# Editing a minibinder against the nitrate reductase delta subunit

The target is the nitrate reductase delta subunit from Olsenella profusa.

Target sequence: MDERIFMEVSSMQAVGERPELYQLMGLLFRQEPTRETGIVLAGLLVGDYFPLERVDVSGEMGELASSLATSRRQLIETLSARGEEAFAEVLGREYYELFFDPAGIKVSLWESSYVNDDQMLFQAPNWQTKESYRSHGFELANANFPGDHLSTELDFLHLLCERETGLGWPEAPSTGELGRILDDHLDFLNEHPLSWLPALCRGLEDSRSTIYLALAGMTLDACRLDAELVRRGR

Starting binder: MKKKIIKFVIKFVKTKYSEKTVLKIILKTLKIMKKLKLSREIQRFVIKLALKILRNNNNGKPWYADPIRPIKK

Co-folded model of the target and the binder:
């Protein structure tokens, strides 16, 4: 409609590059990086190629794009001050201490743990996310794991963005298929990542996180911006 | 088409170089790309390749974070 006509060319390119953004964010939350993978992930985070910062709109979308750019600027400054290897070491150390420490994780990366105060896994988000994946032809590699890990939710969004743009598919979806995919995309954003990312960010702030707080803030801003873009494209 | 090219490049690189060497090459390419003002299409291809290699990287098995996959049946 008229909103779609007003989108700038650079903004249309950034919208088309959302698969790469979701894939990167998902990888950053997936597992403790090695030194080598951490250095490559750092290079991707701070490179000139970073989508959604360049969405040139005013109002709420402009504020979200600006907030995302601010969080990334903080990461760029940290990388410049430390260098790539030290940055990758801090990234890995934060991951372990926050999300994986056997002595007790400080911040959960599963949506179910935010449904109530007891931080139990295998709540409704576990089933709901698996149903969403299955309805689009995907499944977990191990069915015994919960479906609602942040990295898994972001990986699904990466795959939905690829389907919507036809990237890596033999043909673009029909108009009816695209409408269904966009409806499911928006519903998934609102029901899953957006429902708990604010609480994740608060937990990271309370734990004095530096790098992962910025990464989670960027992810929240990107998801909010993407939800608005999808809503306007319906 | 682009997905087939990416798959071919990954397979070829894995047969010629160690994973550590591939990651170093990717990092150097990202730095050079920043300096050379390469076309947006080339930049995106390099980013996609890096992300695909990282998605397929199995640095130890986290019990919960393998990528989701197409249903086989």
């Amino acid at each position: 409609m008229d909103e779609r006509i007003f989108m700038e060319v650079s903004s249309m390119q950034a919208v088309g590059e959302r698969p790469e953004l979701y894939q990167l964010m998902g990888l950053l939350f997936r597992q403790e990086p090695t030194r080598e993978t951490g250095i490559v992930l750092a290079g991707l985070l701070v490179g000139d190629y970073f989508p959604l910062e360049r969405v040139d709109v005013s109002g709420e979308m402009g504020e979200l794009a600006s907030s995302l750019a601010t969080s990334r600027r903080q990461l760029i400054e940290t990388l410049s001050a430390r260098g790539e290897e030290a940055f990758a070491e801090v990234l890995g150390r934060e991951y372990y201490e926050l999300f994986f420490d056997p002595a007790g994780i400080k911040v959960s990366l599963w949506e179910s743990s935010y449904v109530n105060d007891d931080q139990m896994l295998f709540q409704a988000p576990n089933w709901q996310t698996k149903e969403s994946y299955r309805s689009h032809g995907f499944e977990l590699a191990n069915a015994n794991f919960p479906g609602d890990h942040l990295s898994t939710e972001l990986d699904f969004l990466h795959l939905l963005c690829e389907r919507e743009t036809g990237l890596g598919w033999p043909e673009a979806p029909s108009t009816g298929e695209l409408g269904r995919i966009l409806d499911d995309h928006l519903d998934f954003l609102n029901e899953h990542p957006l429902s708990w990312l604010p609480a994740l960010c608060r937990g990271l702030e309370d734990s004095r996180s530096t790098i992962y707080l910025a990464l989670a803030g960027m992810t929240l801003d990107a998801c909010r911006l993407d939800a608005e873009l999808v809503r306007r494209g319906r | 088409m682009k997905k087939k090219i990416i798959k071919f490049v990954i397979k070829f690189v894995k047969t010629k170089y160690s994973e550590k060497t591939v990651l170093k090459i990717i990092l150097k390419t990202l730095k050079i790309m920043k300096k050379l003002k390469l076309s947006r299409e080339i930049q995106r291809f390099v980013i996609k390749l890096a992300l695909k290699i990282l998605r397929n990287n199995n640095n130890g098995k986290p019990w919960y974070a393998d990528p989701i996959r197409p249903i086989k049946k």

Every structure and binding outcome described here is computed, not measured.

## Helix 3 and the loop that follows it

Step 1. According to the structural model, I47W+L51Y leaves binding essentially unaffected. On binder helix 3, Trp47 adds contacts with target Leu24 and Pro51 and a hydrogen bond to the target Leu44 backbone. Binder Tyr51 trades target Glu20 and Leu44 for Leu27. The larger rings redistribute contacts without evident benefit, and the starting binder remains the working design.

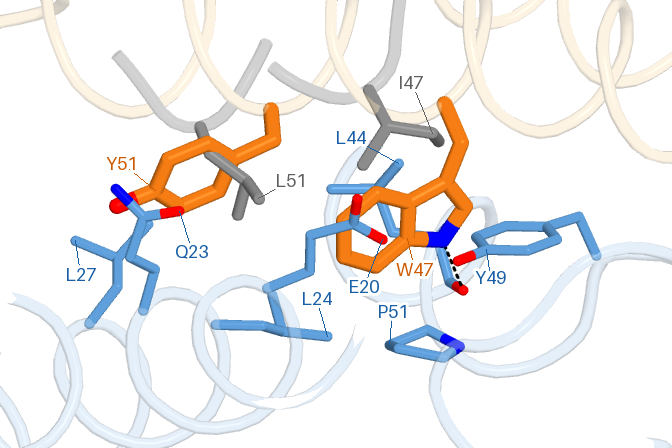
I47W+L51Y near target Glu20, Leu24, Leu44 and Tyr49, with old side chains gray, new ones orange and target residues blue. Only one of the repeated predictions is pictured each time, with dashes for its possible hydrogen bonds; some don't hold up in repeat predictions, and the text doesn't count them.

Step 2. What R40L+A50V+L51M+L54M produces is far weaker predicted binding. These helix 3 edits remove the charge that pairs with target Glu17 and reshape side chains facing target Leu24, Val40 and Leu44. The variant cannot be placed reliably on the target, so no new contacts explain the loss.

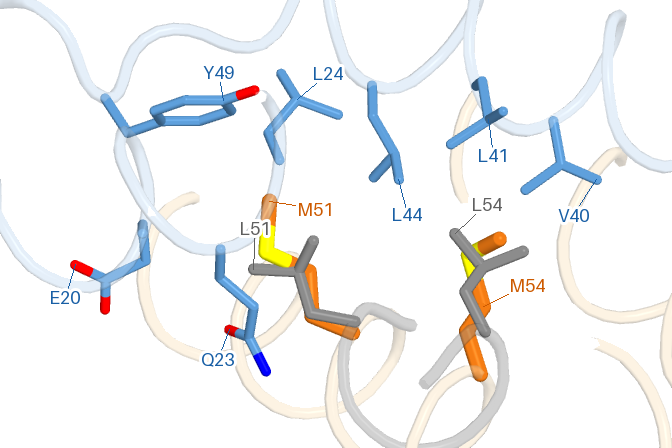
L51M+L54M near target Leu24, Val40, Leu41 and Leu44.

Step 3. With Y64F+P67Y included, the binder is expected to track the working design closely. In the binder's loop, Phe64 stays against target Trp110 and exchanges His149 for Phe122, Phe145 and Pro146. Binder Tyr67 adds a backbone hydrogen bond with target Ala141. Losses elsewhere may offset these gains, and neither edit is kept.

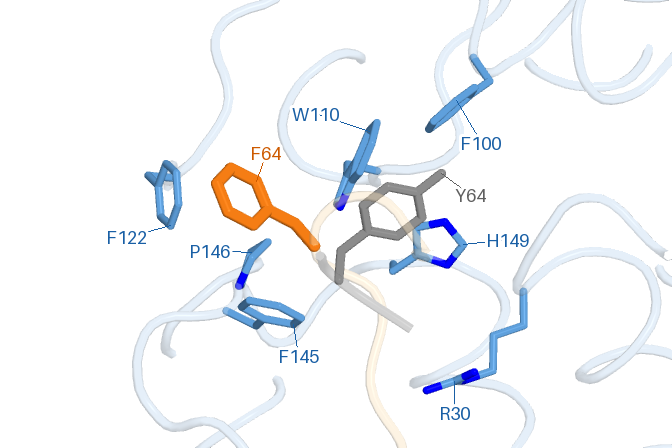
Y64F among target Trp110, Phe122, Phe145 and His149.

Step 4. In the model, R40W+K48Y leaves binding about the same. On helix 3, binder Trp40 replaces the salt bridge to target Glu17 with a hydrogen bond, while binder Tyr48 gains a hydrogen bond to target Glu162. The salt bridge appears replaceable in this combination, but the working design stays as it is.

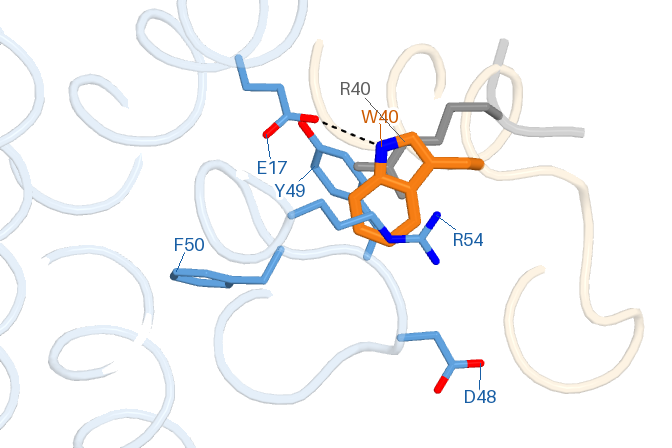
R40W beside target Glu17, Tyr49 and Arg54.

Step 5. What W63K+P70R produces is tighter predicted binding, and both loop edits enter the working design. Binder Lys63 touches target Gln31, giving up the tryptophan's contacts with Trp110, Phe145 and Pro146. Binder Arg70 keeps the proline's contact with target Phe138, reaches Trp169 and hydrogen-bonds to the Gly168 backbone. Arginine can lie against aromatic rings while donating hydrogen bonds, a plausible advantage here, although neither edit is tested alone.

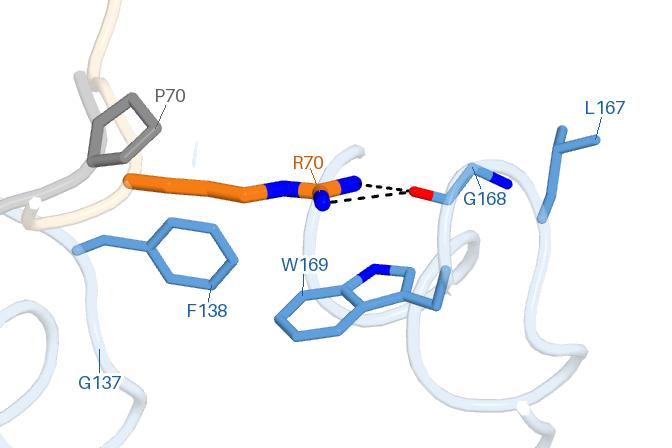
P70R beside target Phe138, Gly168 and Trp169.

## The helical face and the tail

Step 6. As long as L23N+Q43F+I68L+I71V is included, the binder is predicted to underperform the working design. On helix 2, binder Asn23 loses the leucine's contacts with target Glu36, Thr37 and Val40, while Phe43 on helix 3 spreads over the surface around target Tyr49. In the tail, the far end of the binder's loop, Leu68 loses target Phe138 and Val71 loses target Arg134. The whole binder also shifts, which makes the cause hard to locate.

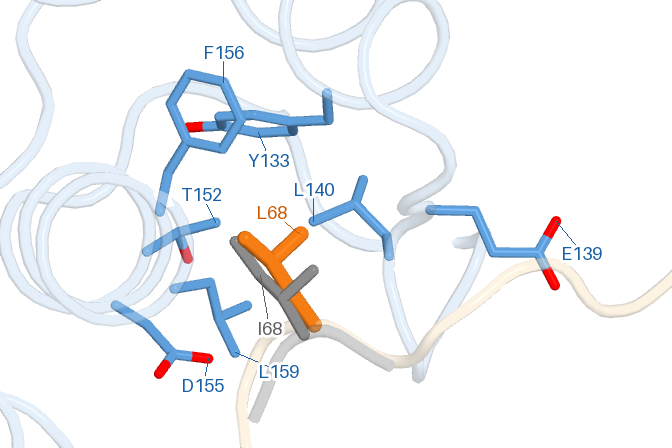
I68L among target Tyr133, Leu140, Phe156 and Leu159.

Step 7. According to the model, K31R+I71K makes no clear difference to binding. Binder Arg31 preserves the salt bridge from helix 2 to target Glu84. Binder Lys71 keeps the isoleucine's partners and its backbone hydrogen bond with target Gly137, a kind of bond that needs no particular side chain. Neither edit is carried forward.

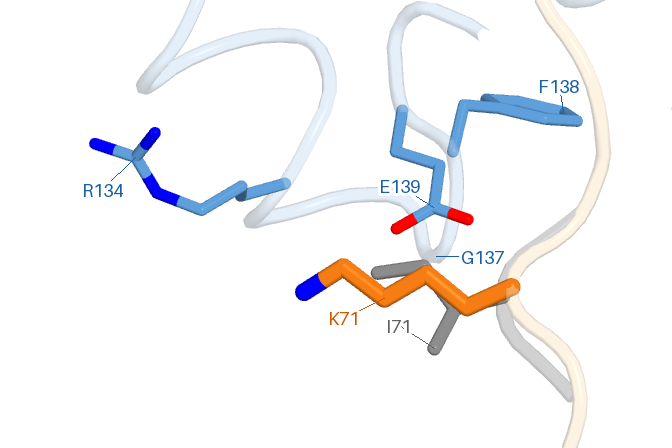
I71K beside target Arg134, Gly137, Phe138 and Glu139.

Step 8. What I47A+R69K yields is essentially unaltered predicted binding. The small binder Ala47 loses target Leu44 but still touches Tyr49. Binder Lys69 retains the backbone hydrogen bond with target Glu139 and adds a salt bridge to it. The changes may cancel, or both may matter little, and the working design stands.

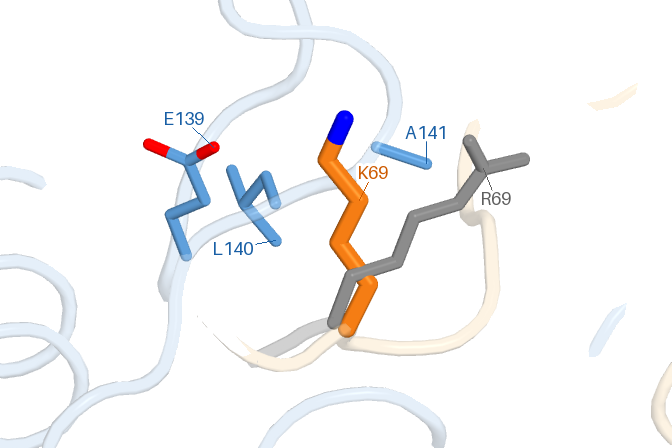
R69K alongside target Glu139, Leu140 and Ala141.

Step 9. With L23I+L30N in helix 2, the binder is expected to fall far behind the working design. Binder Ile23 loses target Thr37. Binder Asn30 gives up the leucine's contact with target Leu44 for a hydrogen bond to the Gly43 backbone. Burying an amide means stripping away its water, and the new bond may not repay that cost, though the two edits are not separated.

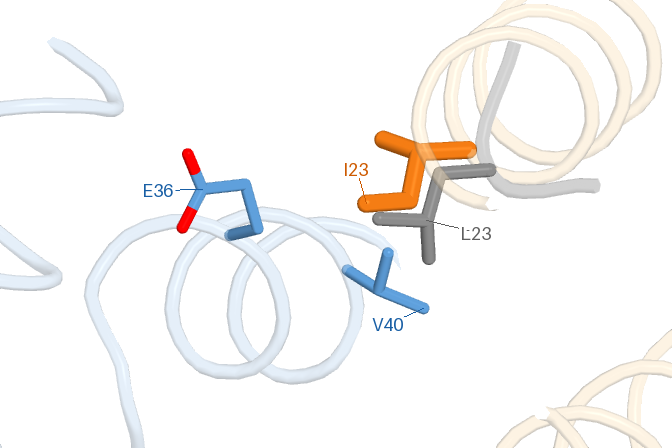
L23I near target Glu36 and Val40, with the old binder laid onto the new pose.

Step 10. The model indicates that L54V+R55K decreases binding. Near the end of helix 3, binder Val54 adds target Thr37 and Leu41 but loses a backbone hydrogen bond to Arg30. Binder Lys55 lacks the arginine's salt bridge to target Asp155 and its contact with His158. That bridge also disappears in step 1 at no net cost, so it is unlikely to be the whole explanation.

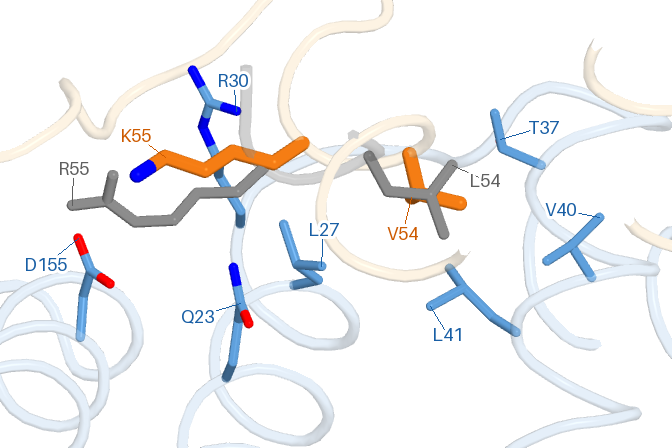
L54V+R55K near target Leu27, Arg30, Val40 and Asp155.

Step 11. What L23I+L27I+I47F+I68V produces is tighter predicted binding, and all four edits join the working design. On helix 2, binder Ile23 retains only target Glu36, while binder Ile27 extends from target Ile39 to Glu36 and Val40. Binder Phe47 adds target Glu20 and Pro51 to Leu44 and Tyr49. Binder Val68 sheds target Glu139 and Thr152 but stays among Tyr133, Phe138, Phe156 and Leu159. All four positions remain hydrophobic, suggesting a better collective fit of shapes.

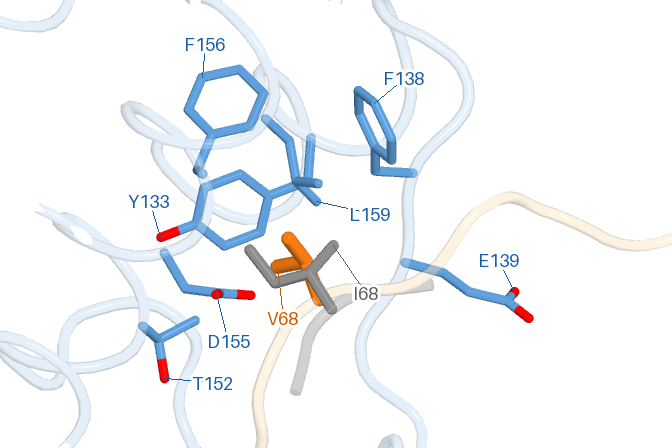
I68V among target Tyr133, Phe138, Phe156 and Leu159.

## Polar and nonpolar contacts along the helices and loop

Step 12. With K31R+R44K included, predicted binding stays close to that of the working design. Binder Arg31 forms a salt bridge with target Glu84, which the lysine now only grazes. Binder Lys44 keeps the bridge to target Glu20 but loses hydrogen bonds to Gly16 and Tyr49. Charge may matter more there than those bonds. Neither edit is kept.

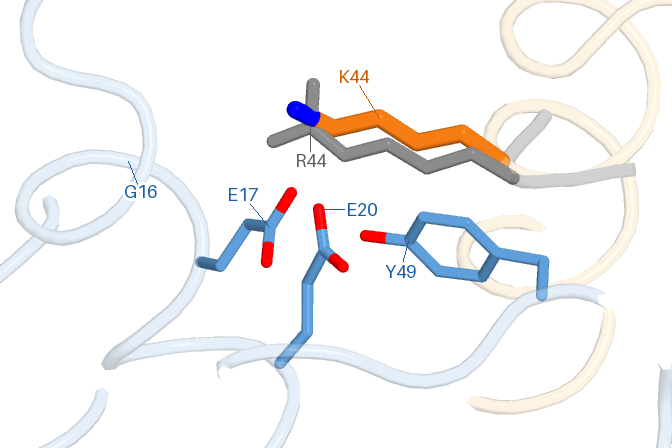
R44K near target Gly16, Glu17, Glu20 and Tyr49.

Step 13. According to the model, L51N+R69Q leaves binding about the same. Binder Asn51 loses target Leu44 but still touches Gln23 and Leu24, and hydrogen-bonds to the Glu20 backbone. Binder Gln69 gives up the salt bridge to target Glu139 while retaining the backbone pairing, so charge seems optional there. The working design is unchanged.

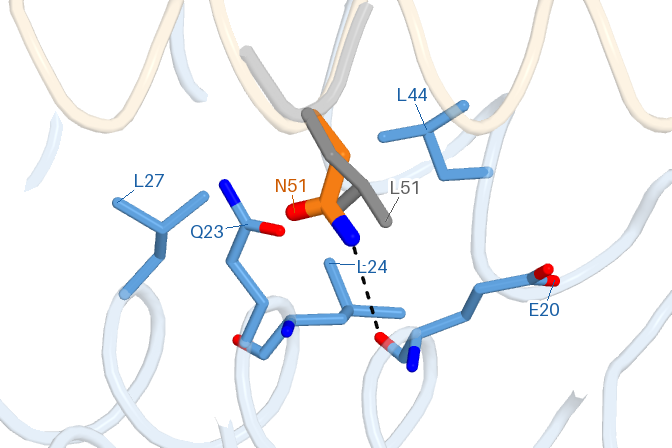
L51N beside target Glu20, Gln23 and Leu24.

Step 14. What Q43R+K61Y+D66M+P67N produces is weaker predicted binding. Binder Arg43 leaves target Tyr49 for Asp48. In the binder's loop, Tyr61 loses the salt bridge to target Glu32, and Met66 loses the hydrogen bond to the target Asn142 backbone. Binder Asn67 gains hydrogen bonds to target Arg30 and Ala141, apparently too little to replace the disrupted polar contacts.

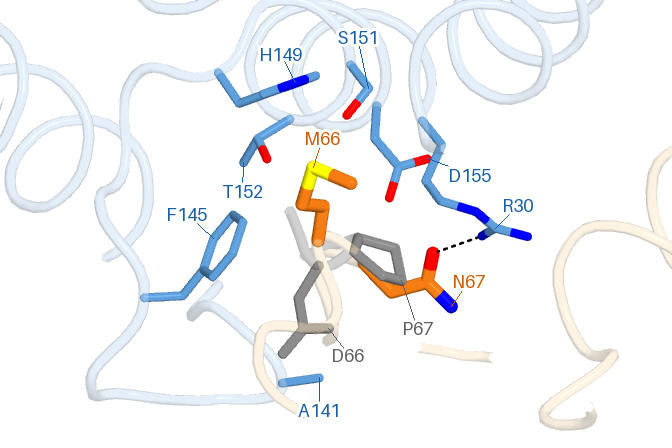
D66M+P67N near target Arg30, Ala141, Phe145 and His149.

Step 15. As long as I27Q+Q43T+L51H+R69S is included, the binder is expected to trail the working design by a wide margin. Binder Gln27 puts a polar group against target Ile39 and Val40, and binder Thr43 makes no lasting contact. Binder His51 retains only target Gln23, and binder Ser69 only its backbone bond with target Glu139. Since step 13 tolerates polar, uncharged residues at 51 and 69, accumulated loss of packing is a likelier cause than polarity at those positions.

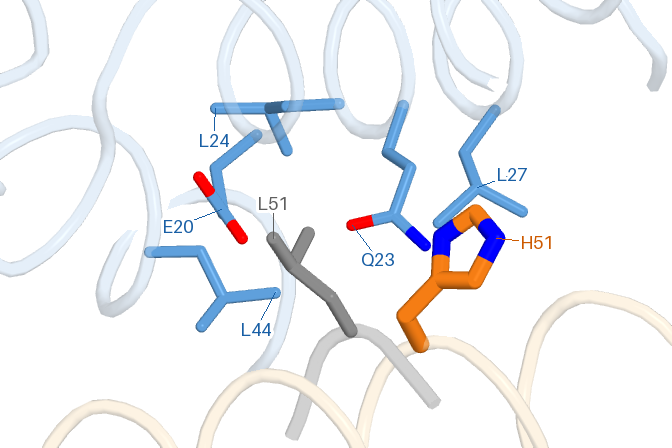
L51H near target Gln23, Leu24 and Leu44.

Step 16. In the structural model, R44L+L54I+A65L+R70E sharply decreases binding. Binder Leu44 cannot form the salt bridge to target Glu20, and binder Ile54 loses target Leu41 and the backbone bond to Arg30. Binder Leu65 adds target Arg30 and Trp110, but binder Glu70 loses target Gly168 and Trp169. Removing arginines and adding an acid probably suits this acidic surface poorly, although no single edit can be blamed.

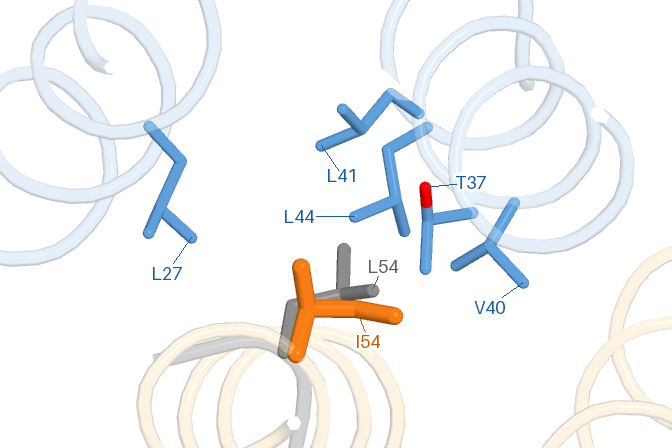
L54I among target Leu27, Thr37, Val40 and Leu41.

## The whole interface

The best design is the one from step 11. It carries L23I+L27I+I47F+W63K+I68V+P70R and is predicted to bind far better than the starting binder, with a confidently modelled interface.

Final binder: MKKKIIKFVIKFVKTKYSEKTVIKIIIKTLKIMKKLKLSREIQRFVFKLALKILRNNNNGKPKYADPVRRIKK

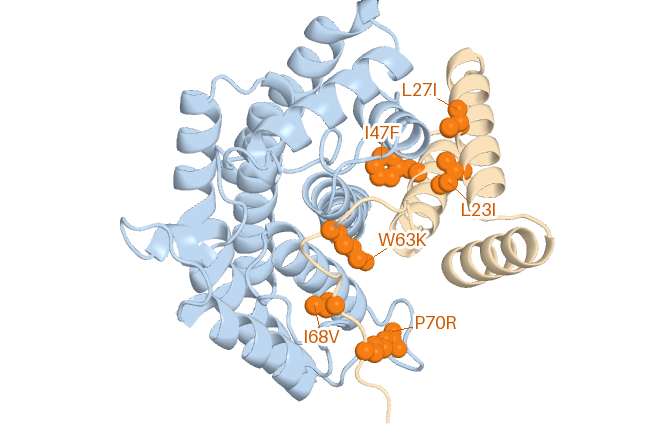
The final complex, with the target pale blue, the binder pale orange and side chains that differ from the start as orange spheres.

The predictions favor a hydrophobic helical face, with binder Ile27, Leu30, Phe47 and Leu54 covering the target's surface around Ile39, Val40, Leu44 and Tyr49. They also favor a compact hydrophobic residue, binder Val68, among target Tyr133, Phe138, Phe156 and Leu159. Around these patches they favor a positive charge at binder position 44 for target Glu20, binder Arg55 near target Asp155, and binder Arg70 reaching target Gly168 and Trp169. Binder positions 69 and 71 pair through their backbones and accept some side-chain variety. Positions 47 and 51 also have latitude.

The predictions argue against polar residues at binder positions 23, 27 and 30, an acid at 70, replacing binder Gln43 or Leu54, and disrupting the polar contacts of binder Lys61 and Asp66. Each of these preferences is inferred from edits made in groups, so it is firmer for the combination than for any one residue.